Mutating a minibinder against Arabidopsis At5g48480

The target was the uncharacterized protein At5g48480 from Arabidopsis thaliana.

Target sequence: AQEDVTAVATNGAGPVETHLVFTEFKQMLLVEAQKVGDAVTFYKSAFGAIESGHSLYPKRKLDQELPHVLSSELNLAGSSFVVCDVSSLPGFSTAKSEGSGVTFLLGTKDAEAAVAKAVDAGAVKVEVTEAEVELGFKGKVTDPFGVTWIFAEKKTVITDENKEV

Starting binder: MSEAELELIQKKRLLEQYKYLYNYAKDALPDYKISFKQNGATEEILAEAEQTKKDIEELKEEIEELEEEIANQ

The two are predicted to dock like this:
């Protein structure tokens, strides 16, 4: 069906316009069956993530199957992402099974320390290339769930006399 | 292996899973107390933990009954 937005022209502050509004934008990381709890533990340990919500499945009293954590929403450095059990999502794949073209970037003052902490929590260090260093990437790891994380340090590369008035 | 013995194995697995979920909720609770978005979420997590604890106690009783049944076979 077609929707025509024909009522717009006469109303600066008048009648309400119909708008498509998105209320949030966040990533959903898919992990292997039964691994959401392990992932939450890793992201809390490695990056200081804080959980803001989770879901269990199946719900109690309706099913005799083993309940598990279906998903968890994590807050990290002012943003959020969701870790979700892939077994409940037909047609989806985990990050481990192929590259997605999407990578997370964390800003830090000390990328070397960030890599070390992530490795202590279970990640594997990956070498950064010269091109990546030119982008400001100072550290890179792949976590146990197949997700790549890049640590960037801000450089004071060049500052004009900040006379911009 | 008898039907009662299979049921006991399943209930013990379920008990361990409920213990895990109880601890998960308890360990997550501090996160909700520091979140700006905790409208009702802390209450929901507390209710989740309380219900899981009740389910654990019920399941322990069921397991004890099954163990007695098996012992009398």

All structures and outcomes here were computed predictions, not laboratory measurements.

The first mutant was A28S, at an alanine in binder helix 1 that only grazed target E51. Predicted binding was essentially unchanged, and the starting design remained the current lead. The serine hydrogen bonded to E51, and binder K37 met target S52, but these additions apparently counted for little.

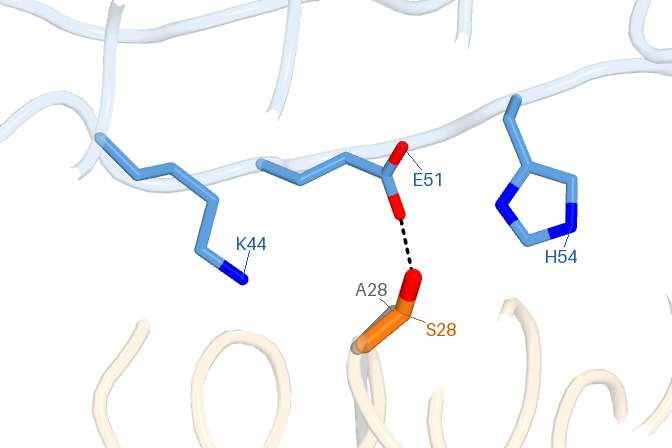
A28S beside target K44, E51 and H54, with the old side chain gray, the new one orange and target residues blue. Each close-up shows one of several predicted models, with close polar atoms joined by dashes; a bond that most other predictions lack is treated as absent in the text.

D27S/A28S paired that serine with a mutation at binder D27, which brushed target K44. The modelled interaction got slightly stronger, and this became the current lead. S28 again bonded to target E51, S27 still only brushed K44, and binder Q17 gained a hydrogen bond to target Q34. D27S seemed to tip the balance, though its own contacts did not explain why.

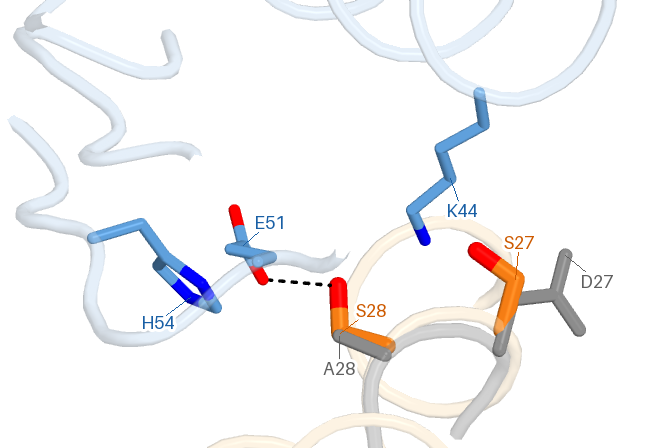
D27S/A28S with target K44, E51 and H54.

Y24N/F36H changed two helix 1 aromatics. Y24 lay against target G37, V40, E51, H54 and V69 and hydrogen bonded to E51, while F36 had no consistent partner. Predicted binding was sharply reduced, and the binder could not be placed reliably. Asparagine probably could not cover the tyrosine's broad patch, although neither mutation was tested alone.

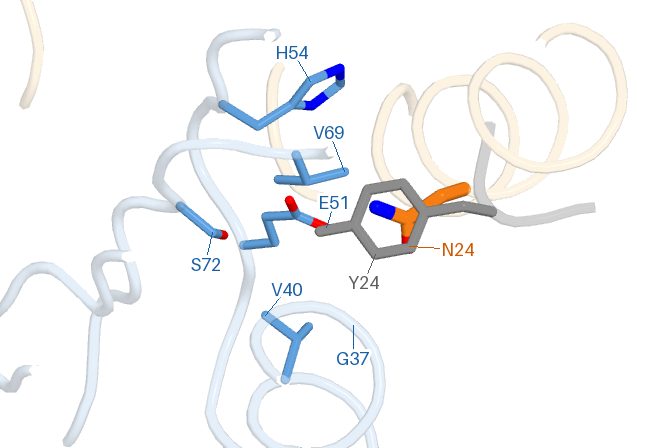
Y24N with target G37, V40, E51, H54, V69 and S72.

L14Q/Q17K altered helix 1 where it met a target loop. L14 rested on target L66 and P67, while Q17 touched P67 and hydrogen bonded to its backbone and to target Q34. The result was a large predicted loss, with no dependable binding geometry. Losing nonpolar packing, the backbone bond or both may have released the loop.

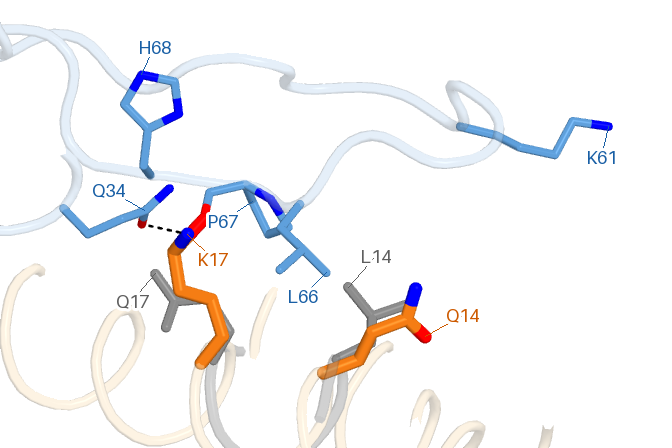
L14Q/Q17K with target Q34, K61, L66, P67 and H68.

S35W put a large ring at a helix 1 position with no regular target contact. It was predicted to weaken binding. The tryptophan reached target S52 and N75, and binder I45 and D55 picked up target H54 and R60, respectively. However, the hydrogen bonds from binder Q17 to target Q34 and binder Y32 to target E51 disappeared, suggesting that the extra bulk disturbed the existing fit.

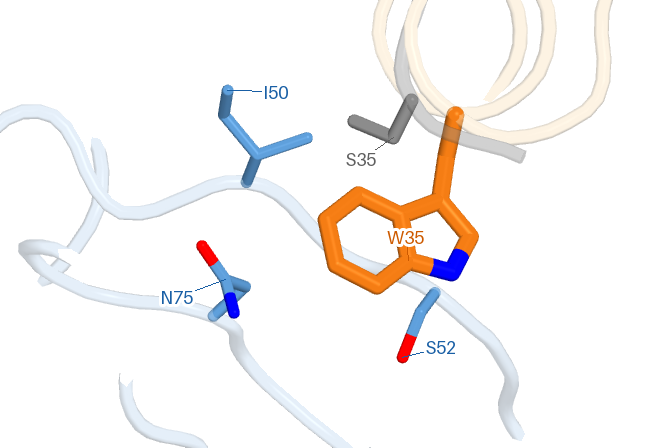
S35W with target I50, S52 and N75.

Q17Y/E48N replaced the glutamine that held the target's P67 backbone, along with E48 in helix 2, which hydrogen bonded to target H54 and lay against H54 and L56. The modelled interaction got much weaker, leaving the placement uncertain. Tyrosine may have been too bulky or asparagine too short, but the effects could not be separated.

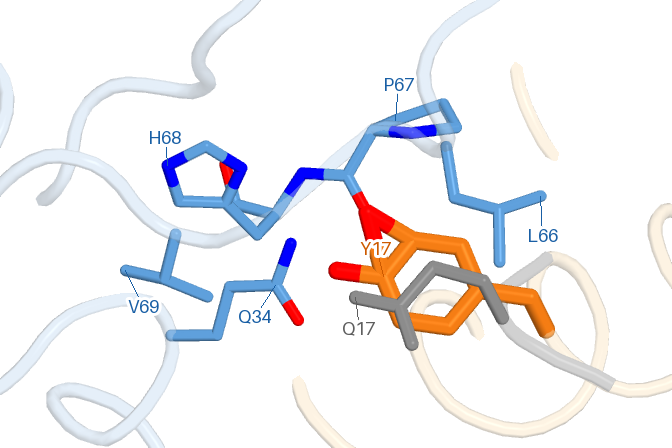
Q17Y with target Q34, L66, P67, H68 and V69.

L14R exchanged the leucine on target L66 and P67 for a long, charged side chain. This mutant was expected to be a weaker binder. The arginine touched target L62 and L66 and bonded to the L62 backbone, but neither it nor binder Q17 packed against P67, and binder Y32 lost its bond to target E51. In this background, the new bond apparently did not repay those losses.

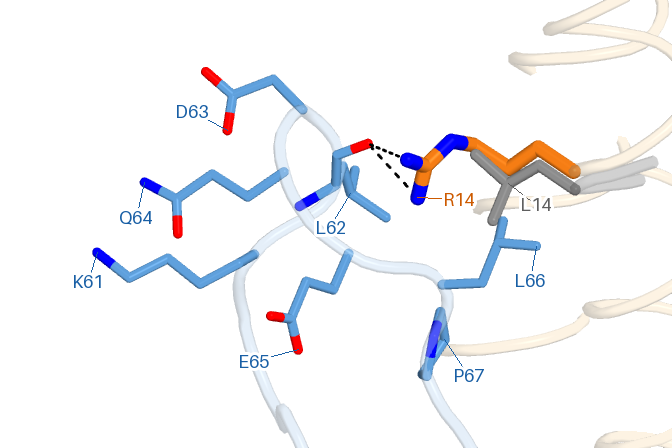
L14R with the target loop from K61 through P67.

Q17E/S35Y/F36Y/E48N changed the binder's hydrogen bonding partners for target P67 and H54, Q17 and E48, and put tyrosines at two positions without lasting contacts. Predicted binding was greatly reduced, and no trustworthy arrangement emerged. Disrupting those bonds was a plausible cause, though no single mutation could be blamed.

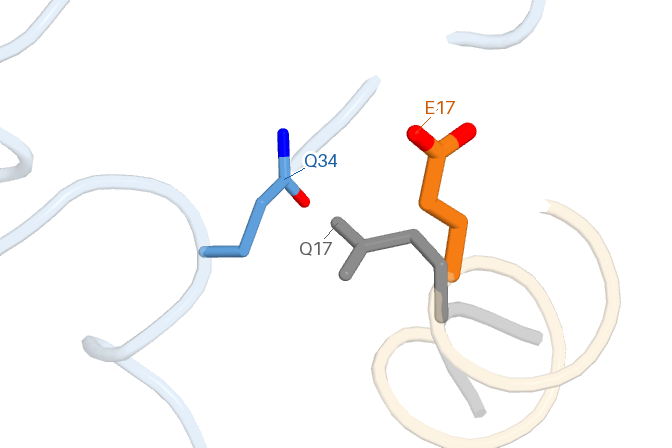
Q17E with target Q34, the old binder overlaid on the new pose.

E48V put a short, branched side chain in place of the glutamate on target H54 and L56. A large predicted loss followed, with the binder's position unresolved. Valine probably lacked the reach to engage H54, and it is also less favorable in a helix.

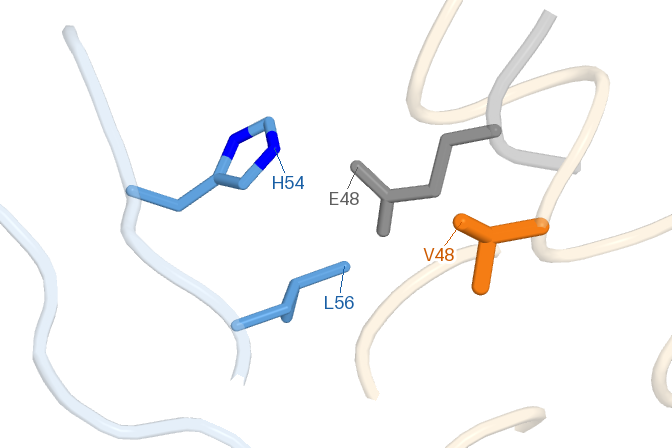
E48V with target H54 and L56.

Y18M/Y32D removed two helix 1 tyrosines. Y18 sat on target P67, while Y32 lay along target E51, S52 and G53, hydrogen bonding to E51 and the backbone of G53 and H54. The pair was predicted to weaken binding severely, and no clear pose remained. Y32D was the likelier culprit, since it traded a well-connected ring for a negative charge near E51, but it was not isolated.

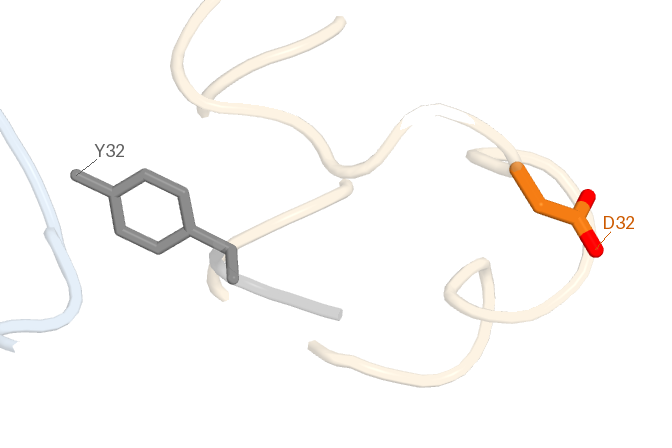
Y32D, with the old binder overlaid on the new pose and no target residue near enough to draw.

D31Y replaced a helix 1 aspartate that formed a salt bridge with target K44, touched I50 and E51, and bonded to the E51 backbone. The modelled interaction got far weaker, and new contacts could not be assigned. A bulky, neutral ring presumably could not reproduce that compact polar network.

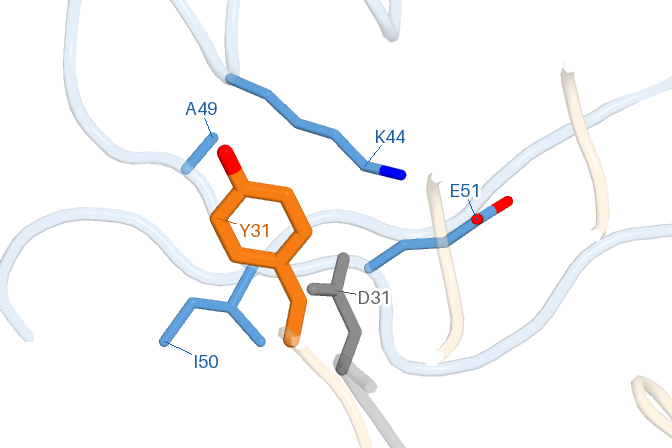
D31Y with target K44, A49, I50 and E51.

D31K reversed the charge of the same aspartate facing target K44. Predicted binding was again heavily reduced, without a reliable pose. Repulsion may have contributed, but since neutral tyrosine also fared badly, losing the aspartate's interactions was the simpler explanation.

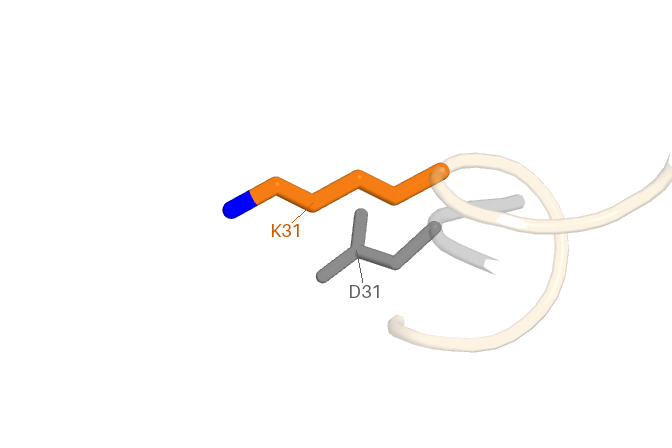
D31K, with the old binder superimposed on the new pose and no target residue within drawing range.

S27E/E48L changed the serine near target K44 and the glutamate on target H54 and L56. The outcome was a predicted loss. E27 hydrogen bonded to target T41 and made a backbone hydrogen bond with K44, while L48 only skimmed target L56 and P67. The binder shifted, gaining contacts through Y18 and Y20 but losing L14's packing on target P67 and both of Q17's hydrogen bonds. The looser hold on P67 and H54 probably outweighed the gains.

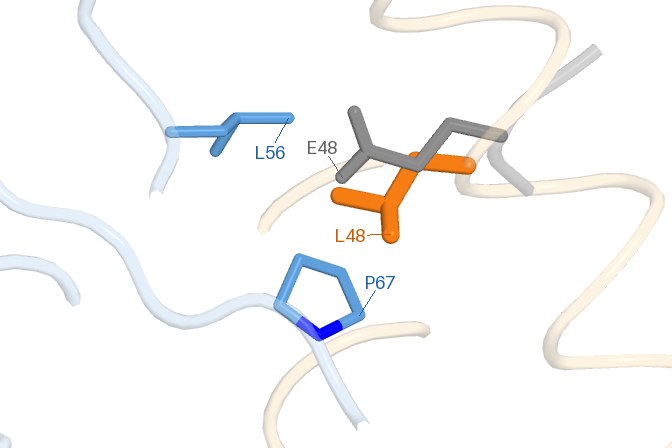
E48L with target L56 and P67, the old binder overlaid on the new pose.

Q10K/L14R/I45V/E62W spanned both helices. Q10 and E62 had no stable partners, L14 rested on target L66 and P67, and I45 grazed target H54. Predicted binding was improved, and all four mutations passed into the current lead. W62 lay against target R60 and K61, and R14 touched target L66 and bonded to the backbone of D63 and Q64, while K10 and V45 made no persistent contact. Binder Y20 and S28 gained bonds to target D38 and H54, respectively, although binder Q17 and Y32 lost some contacts. Because L14R alone had been unfavorable, its companions evidently mattered, perhaps through tryptophan steadying the loop that the arginine gripped.

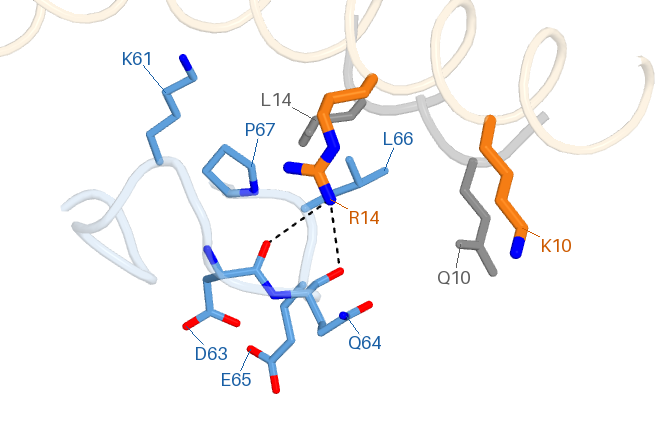
Q10K/L14R with target K61, D63, Q64, E65, L66 and P67.

Y24S/D31Q/D55F/W62I replaced the tyrosine on the target's V40 patch, the aspartate paired with target K44, a helix 2 aspartate on target L56, and the tryptophan on target R60 and K61. This mutant was expected to be a far weaker binder and had no well-defined placement. That fitted the earlier losses involving Y24 and D31, though the individual contributions were unknown.

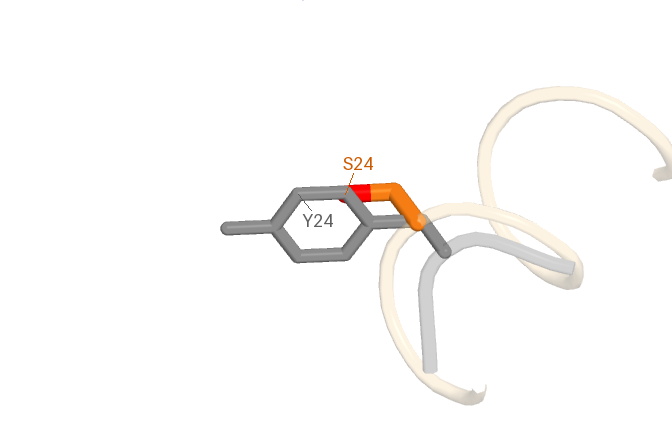
Y24S, with the old binder overlaid on the new pose and no target residue close enough to show.

E48F put an aromatic ring in place of the helix 2 glutamate, which in the current lead touched only target G53. The modelled interaction got stronger, and the mutation was kept. Phenylalanine covered both G53 and H54. A flat ring may suit the exposed glycine and neighboring histidine better than valine, leucine or asparagine, although those were tried in an earlier background, the last two alongside other mutations.

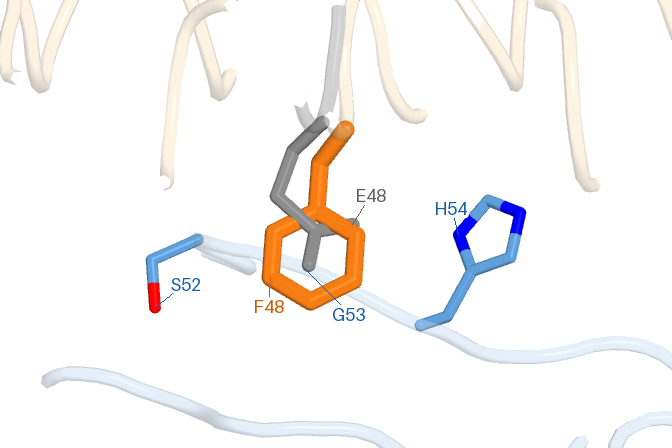
E48F with target S52, G53 and H54.

The best design overall was therefore Q10K/L14R/D27S/A28S/I45V/E48F/E62W, with a confidently modelled interface and a large predicted gain over the start.

Final binder: MSEAELELIKKKRRLEQYKYLYNYAKSSLPDYKISFKQNGATEEVLAFAEQTKKDIEELKEWIEELEEEIANQ

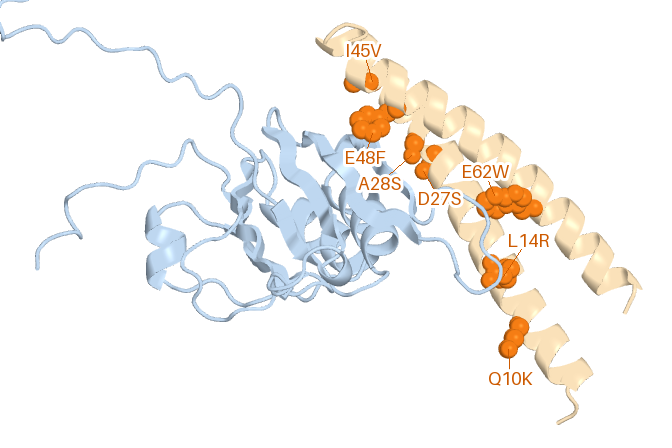
The final complex, with the target pale blue, the binder pale orange and side chains that differ from the start as orange spheres.

On the target's I50 to H54 strand and nearby helix, the predictions favored tyrosines at binder positions 24 and 32, which combined packing with hydrogen bonds, and aspartate at 31 to pair with target K44. Serines at binder 27 and 28 together gave a slight predicted gain, and in the final model they bonded to target K44, E51 and H54. From helix 2, phenylalanine at 48 was favored over target G53 and H54.

Along the target's R60 to P67 loop, the predictions favored keeping binder Q17 bonded to the P67 backbone, with binder Y18 and L21 against that proline. Arginine at binder 14 was favored only in the combination that included tryptophan at 62. The changes to avoid, by these predictions, were replacing binder D31, shrinking Y24 or Y32 (tested only in combinations), putting valine at 48, and adding tryptophan at 35, where extra contacts came at the cost of existing hydrogen bonds.